# Substitutions in an antibody against urease subunit gamma

The target is urease subunit gamma from Prochlorococcus marinus subsp. pastoris.

Target sequence: MHLSPQEKDKLLIFSAAQLAERRLNRGLKLNYPETVAFLSFQVLEGARDGKSVSQLMSEGTTWLSKKQVMDGISEMVDEVQVEAVFPDGTKLVTIHNPIN

Starting antibody Fv, numbered sequentially along each chain (H: heavy, L: light; target residues take no prefix): VH: EVQLVQSGAEVKKPGESLKISCKGSGYTFEFFAIAWVRQMPGKGLEWMGMIDLDDSDTRYSPSFQGQVTISADKSITTAYLQWSSLKASDTAMYYCARVRKVYGWKFDYWGQGTLVTVSS VL: DIVMTQTPLSSPVTLGQPASISCRSSQSLEDERGISLLSWLQQRPGQPPRLLIYKAKFRSSGVPDRFSGSGAGTDFTLKISRVEAEDVGVYYCMQVLQEPYTFGGGTKVEIK

This is the structural model for those sequences.
Amino acid sequence: MHLSPQEKDKLLIFSAAQLAERRLNRGLKLNYPETVAFLSFQVLEGARDGKSVSQLMSEGTTWLSKKQVMDGISEMVDEVQVEAVFPDGTKLVTIHNPIN
Amino acid sequence: EVQLVQSGAEVKKPGESLKISCKGSGYTFEFFAIAWVRQMPGKGLEWMGMIDLDDSDTRYSPSFQGQVTISADKSITTAYLQWSSLKASDTAMYYCARVRKVYGWKFDYWGQGTLVTVSS
Amino acid sequence: DIVMTQTPLSSPVTLGQPASISCRSSQSLEDERGISLLSWLQQRPGQPPRLLIYKAKFRSSGVPDRFSGSGAGTDFTLKISRVEAEDVGVYYCMQVLQEPYTFGGGTKVEIK
């Protein structure tokens, strides 16, 4: 099976986000790439579910708390920008200060 | 597509044992918890307990502790609720629900229900 | 245990008109971030419960935008902006802050 670079990137985000959620379920803290992948994937899935950009921007600040990530991650991730496919087209979603 | 499919309706007598099932599909079963919720005829909802499928940690509402056993078989993606000795007061509809722990224990998908009737 | 109290018990509503359901908890449902861990469920006649709203205000996937949740702490409201026939059923609030998770007594929405 051959995948484009863009398709490979999306599969990597999906895989990393699945592993990140598994770590959260075990009570473990996320590192930087796990945090970005988890947040990015929630945006991608919400867009496919038909949530609006404004809904995702509002919800995204509630997805992770500081205690769910390693020390320093909340300061390192001051925003997450994701180009996501919505039912009505592709849009940019920015989650400001996503870890509280 | 996420689905929770429960076993069929049961008619039992007091003192009999029973084990009902909830089969999950369309998702990674062990990433979630499964909760059991009772609805007595004409009444509201009661959380009975749940099992965390990652580590099989099982927790019960105090009202149901010692009354039922919650278990799972990960190999067939199925959770169970069982009684060793049914009472007439166990007559109710029983729902299973998937719980996504990461989002503050979000109960996002529900089974169709299993009606249990216990009568002499 | 956290006690959840819903009002009204029954809400007959004319088609196309709004409905409003109140839920009150015996203690705050806020987590350490100030997020209220309150869900709203819909149970249509003869059907299982369905998640409508979580964290007091966020719609679950597939829930129409005529449903909205508001409130924080101990007082919460579910609103249906224009009631449709398929909205008939019983609505429950549910706290998921601490075990045992507990439900309100339910509010029956029906068309008059």

Every structure here is predicted, and every binding outcome is computed from those models rather than measured.

## H:V102->Y and L:S61->K

Is this pair positive, negative or neutral for affinity?

Prediction: Negative, most likely. H:V102 in CDR-H3 rests against E21, L24 and F38, while L:S61 in CDR-L2 hydrogen-bonds to D49. The variant cannot be placed reliably, perhaps because tyrosine crowds the valine's site. The starting antibody remains the working design.

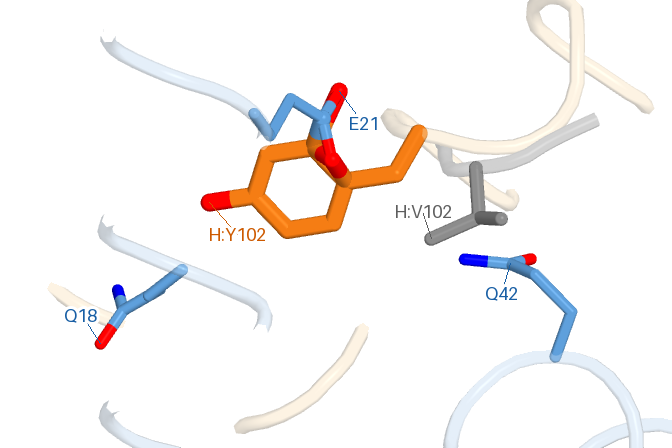
H:V102->Y near Q18, E21 and Q42, with the old binder overlaid on the new pose (old side chain gray, new orange, target residues blue). Only one of the repeated predictions is pictured each time, with dashes for its possible hydrogen bonds; some don't hold up in repeat predictions, and the text doesn't count them.

## H:F31->L, H:D54->L and H:W105->Y

Would these substitutions impair recognition?

Prediction: No, it would improve greatly, and this becomes the working design. In CDR-H1, H:L31 keeps phenylalanine's contacts and adds E21. In CDR-H2, H:L54 settles against N25 and R26, where aspartate only grazed R22 and R26. Leucine plausibly suits the carbon stretches of these polar side chains. Position H:105 makes no stable contact either way.

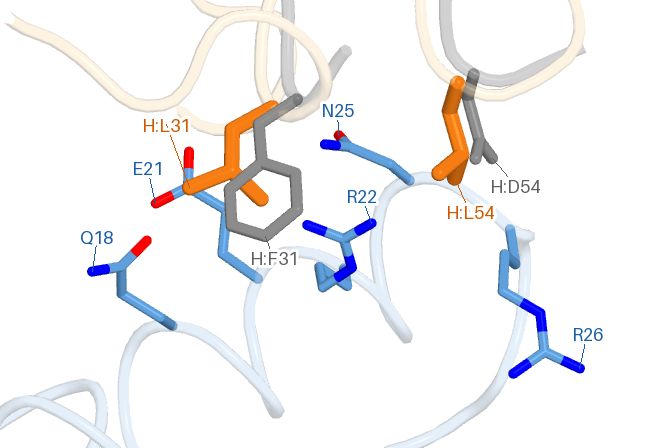
H:F31->L and H:D54->L with Q18, E21, R22, N25 and R26.

## L:E32->W and L:F58->N

How does this pair alter recognition?

Prediction: It worsens sharply, leaving no dependable pose. L:E32 in CDR-L1 only brushes S65 and K67, but L:F58 in CDR-L2 covers helical S58, E59 and T62. Losing that ring may hurt, as may tryptophan's bulk.

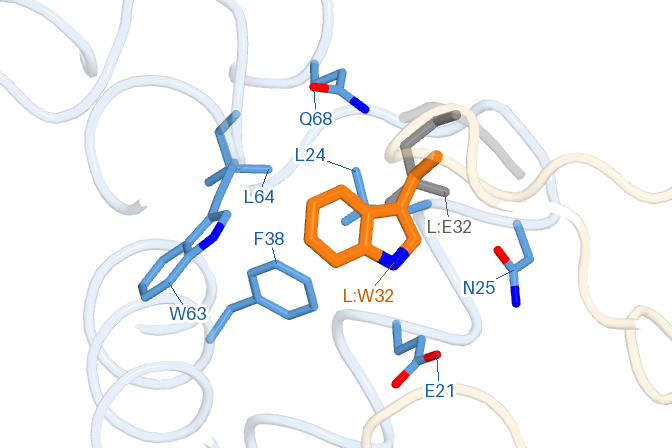
L:E32->W near E21, F38 and W63, with the old binder overlaid on the new pose.

## H:T28->I, H:F32->Y and H:R100->H

How do these three rate for affinity?

Prediction: Strongly negative, most likely. In the working design, H:R100 in CDR-H3 forms a salt bridge with E21 and a hydrogen bond to Q42. In CDR-H1, H:T28 bonds to Q18 and H:F32 has no lasting contact. The variant's pose is too uncertain to assign blame.

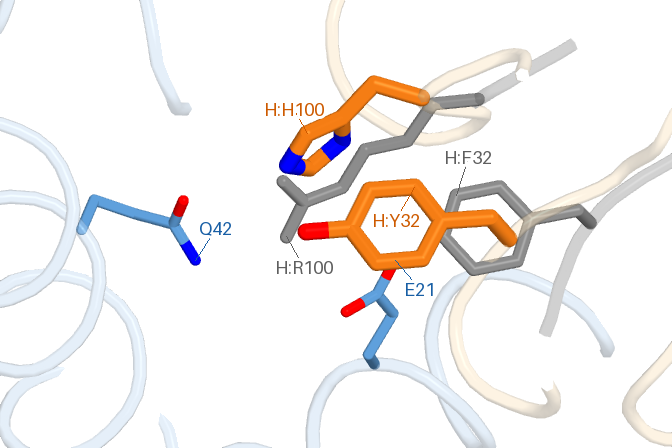
H:R100->H and H:F32->Y with E21 and Q42.

## H:T28->I and H:Y103->L

Is it true that this pair would impair recognition?

Prediction: Not true; recognition improves, and both carry forward. H:I28 trades a hydrogen bond to Q18 for packing. In CDR-H3, H:L103 gives up Q42, keeps W63 and gains F38, suggesting that this aromatic patch welcomes a nonpolar partner.

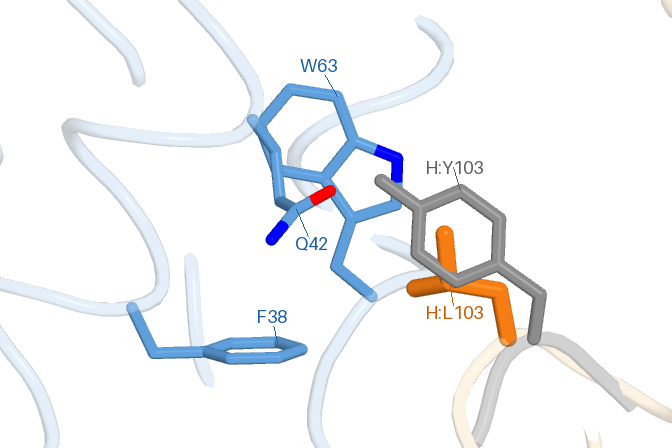
H:Y103->L with F38, Q42 and W63.

## H:D52->N and H:K106->I

What do these substitutions do to recognition?

Prediction: It improves, and both join the working design. H:N52 in CDR-H2 just reaches N25, and position H:106 in CDR-H3 still has no stable contact. The benefit may be indirect, since H:V102 gains packing with N25 and a backbone hydrogen bond to Q68.

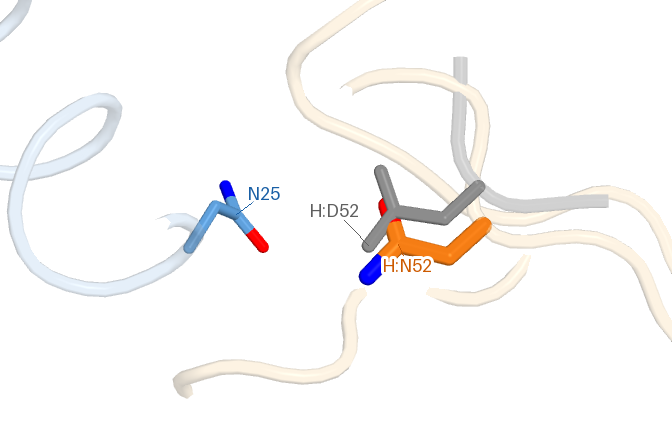
H:D52->N beside N25.

## H:L31->F and H:Y105->F

Is the effect on affinity positive, negative or neutral?

Prediction: Slightly negative, most likely. H:F31 keeps leucine's contacts and adds Q18, while neither residue at H:105 engages the target steadily. The contacts do not explain the dip.

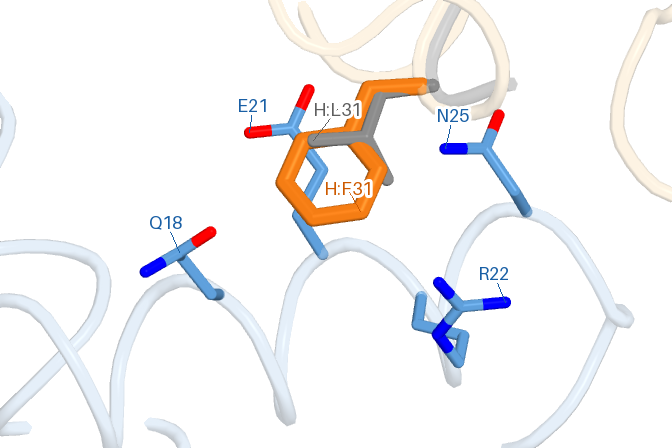
H:L31->F with Q18, E21, R22 and N25.

## H:L54->A and L:R33->N

Would this pair impair recognition?

Prediction: Yes, it would. H:A54 loses R22 and R26, and the H:E30 salt bridge to R22 disappears. In CDR-L1, L:R33 hydrogen-bonds to the backbone of T62 and L64, which asparagine seems too short to reach. Either loss could matter.

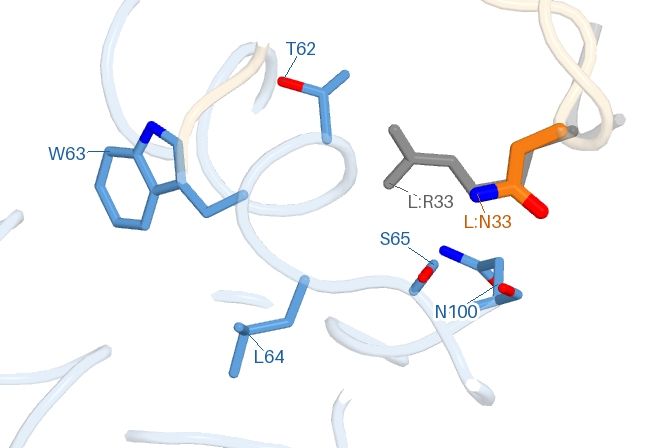
L:R33->N with T62, L64, S65 and N100.

## H:R100->H and L:E32->D

How do these substitutions alter recognition?

Prediction: It is essentially unchanged, so the working design stays. H:H100 hydrogen-bonds to E21 but gives up the salt bridge and the Q42 bond. L:D32 gains a salt bridge with K67, which may compensate.

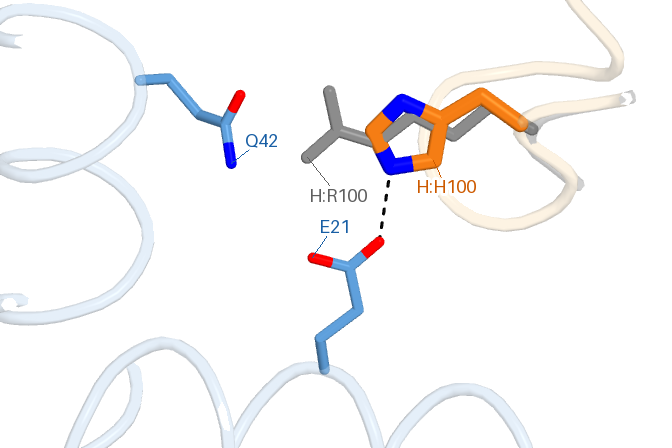
H:R100->H with E21 and Q42.

## H:V102->Q and L:E32->Q

How does this pair rate for affinity?

Prediction: Negative, most likely. H:Q102 hydrogen-bonds to N25 and Q68 but loses F38, while L:Q32 bonds to K67. The added polar contacts may not repay the loss of valine's nonpolar fit.

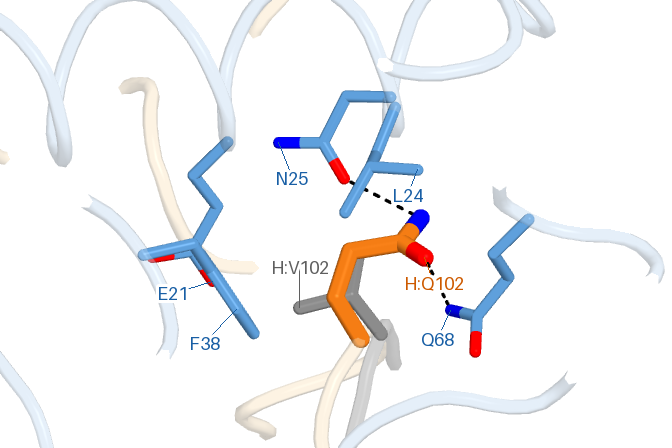
H:V102->Q with E21, L24, N25, F38 and Q68.

## H:E30->Y, H:V102->R and L:R59->Q

Is it true that these three would impair recognition?

Prediction: True, and severely, with no trustworthy pose. Tyrosine cannot keep CDR-H1's salt bridge to R22, and arginine brings bulk and charge to the site beside L24 and F38. Both seem likelier causes than losing L:R59 in CDR-L2, which only skims K51 and Q55.

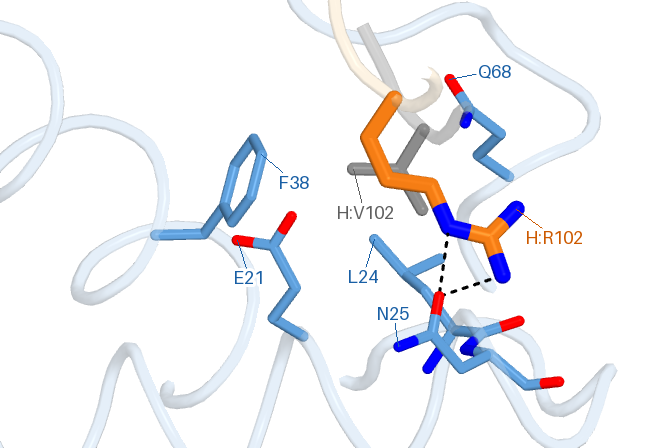
H:V102->R with E21, L24, N25, F38 and Q68.

## H:L31->Q and H:R100->K

What does this pair do to recognition?

Prediction: It worsens. H:Q31 gains hydrogen bonds to Q18 but leaves R22. H:K100 holds neither E21 nor Q42, suggesting that positive charge alone cannot replace arginine's reach and bonding geometry.

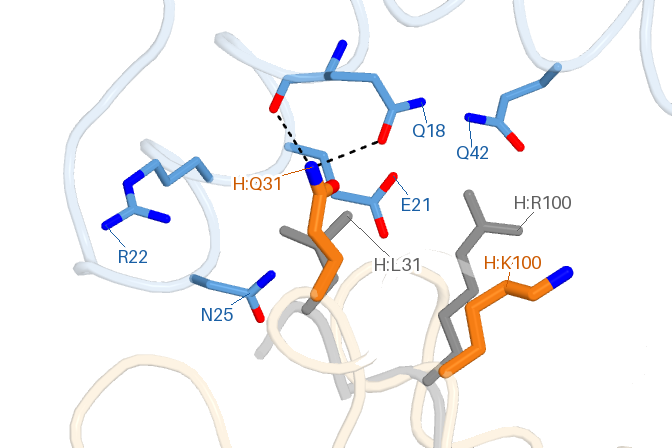
H:L31->Q and H:R100->K with Q18, E21, R22 and Q42.

## H:L31->N, L:I35->T and L:S61->Y

Are these positive, negative or neutral for affinity?

Prediction: Negative, most likely. H:N31 exchanges R22 packing for a Q18 hydrogen bond. L:T35 in CDR-L1 still touches T62, while L:Y61 lies against D49 without serine's hydrogen bond. The cost may be shared.

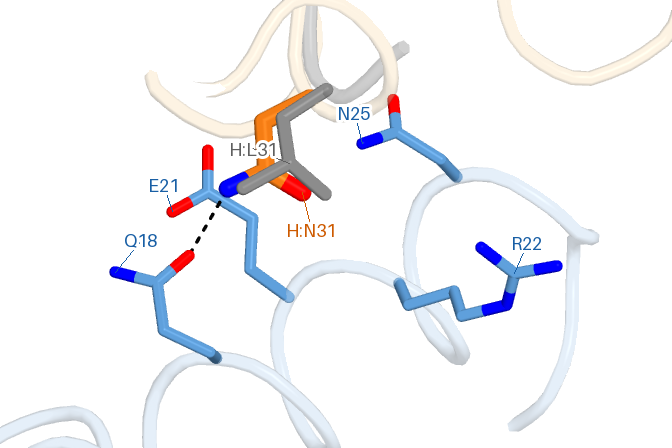
H:L31->N with Q18, E21, R22 and N25.

## H:L31->H and L:R33->L

Would these substitutions impair recognition?

Prediction: Yes, they would. H:H31 is another polar residue that bonds to Q18 and abandons R22. L:L33 still meets S65 and N100, but its side chain cannot donate hydrogen bonds to the target's backbone.

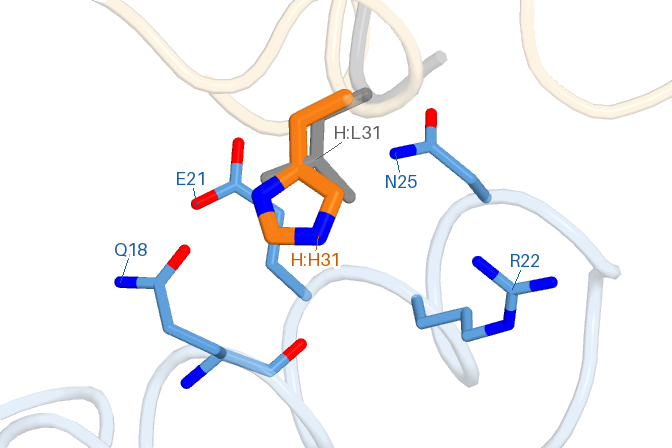
H:L31->H with Q18, E21, R22 and N25.

## H:N52->D and L:R33->N

How does this pair alter recognition?

Prediction: It worsens. H:D52 loses a faint contact with N25, and L:N33 again drops the bonds to T62 and L64. Those bonds look valuable, though L:R33 is never changed alone.

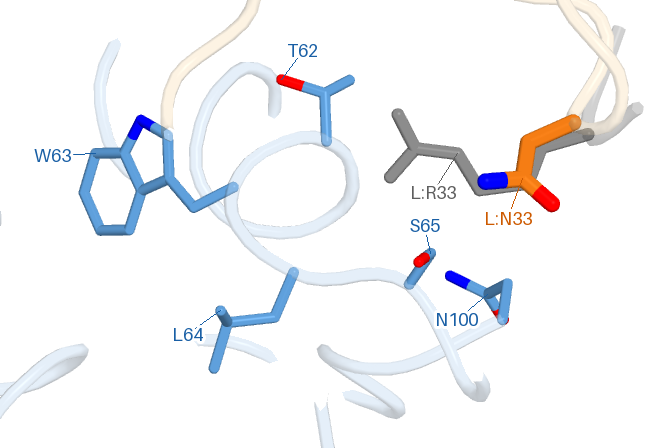
L:R33->N with T62, L64, S65 and N100.

## H:V102->T, L:I35->E and L:F58->T

How do these three rate for affinity?

Prediction: Strongly negative, most likely, and no reliable pose emerges. Three nonpolar side chains turn polar or charged, plausibly weakening the packing around both F38 and T62.

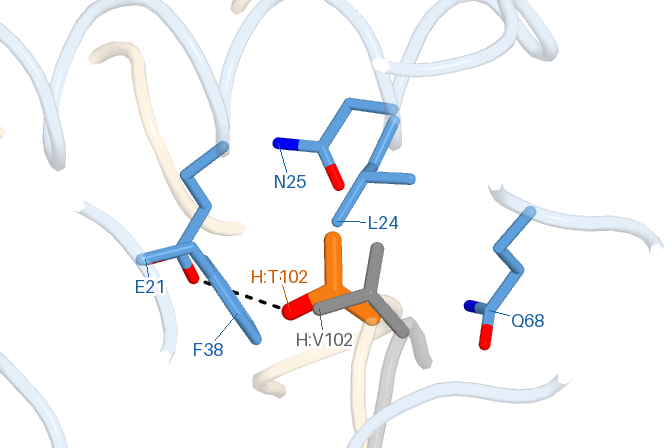
H:V102->T with E21, L24, N25, F38 and Q68.

## H:L54->A and L:Q98->S

Is it true that this pair would impair recognition?

Prediction: Not true; recognition stays about level, and the working design stands. H:A54 again loses R22 and R26, while H:N52 gains a bond to the N25 backbone. Position L:98 in CDR-L3 has no stable contact either way. This points to L:R33->N as the likelier problem in its earlier pairing with H:L54->A.

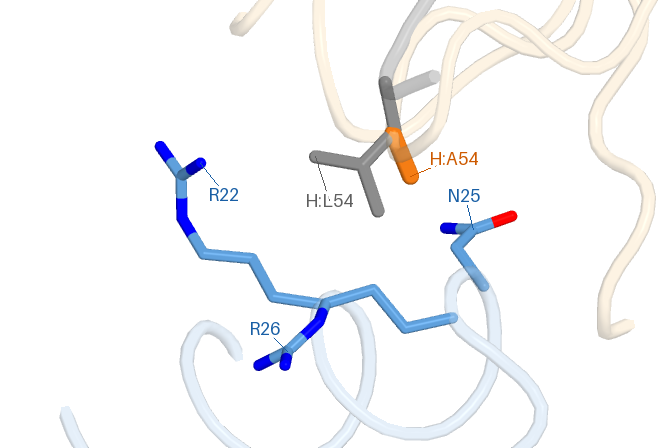
H:L54->A with R22, N25 and R26.

## The resulting design

The best design carries H:T28->I, H:F31->L, H:D52->N, H:D54->L, H:Y103->L, H:W105->Y and H:K106->I. Its interface is confidently modelled, and it is predicted to bind far better than the starting antibody.

Final sequence: VH: EVQLVQSGAEVKKPGESLKISCKGSGYIFELFAIAWVRQMPGKGLEWMGMINLLDSDTRYSPSFQGQVTISADKSITTAYLQWSSLKASDTAMYYCARVRKVLGYIFDYWGQGTLVTVSS VL: DIVMTQTPLSSPVTLGQPASISCRSSQSLEDERGISLLSWLQQRPGQPPRLLIYKAKFRSSGVPDRFSGSGAGTDFTLKISRVEAEDVGVYYCMQVLQEPYTFGGGTKVEIK

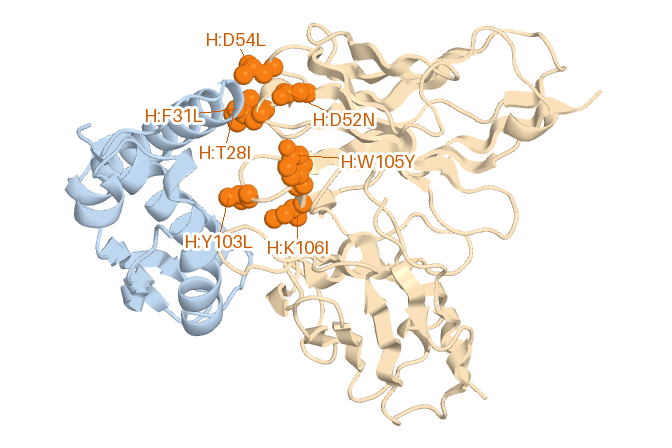
The final complex, with the target pale blue, the binder pale orange and substituted side chains as orange spheres.

## What this target wants

On the heavy chain, the predictions favor modest nonpolar side chains against the target's helices: leucine at H:31 on E21 and R22, valine at H:102 on L24 and F38, and leucine at H:103 on F38 and W63. H:I28 and H:L54 add packing, though H:54 can tolerate alanine. H:E30 and H:R100 supply salt bridges to R22 and E21.

On the light chain, they favor keeping arginine at L:33 for backbone hydrogen bonds, nonpolar L:I35 and L:F58 over T62, and serine at L:61 for D49. L:Y54 and L:K55 also make hydrogen bonds but are untested.

They disfavor bulky or polar residues at H:102, polar ones at H:31 and L:58, and lysine at H:100. Because every variant combines substitutions, these preferences are inferences, but extra hydrogen bonds repeatedly fail to make up for lost packing.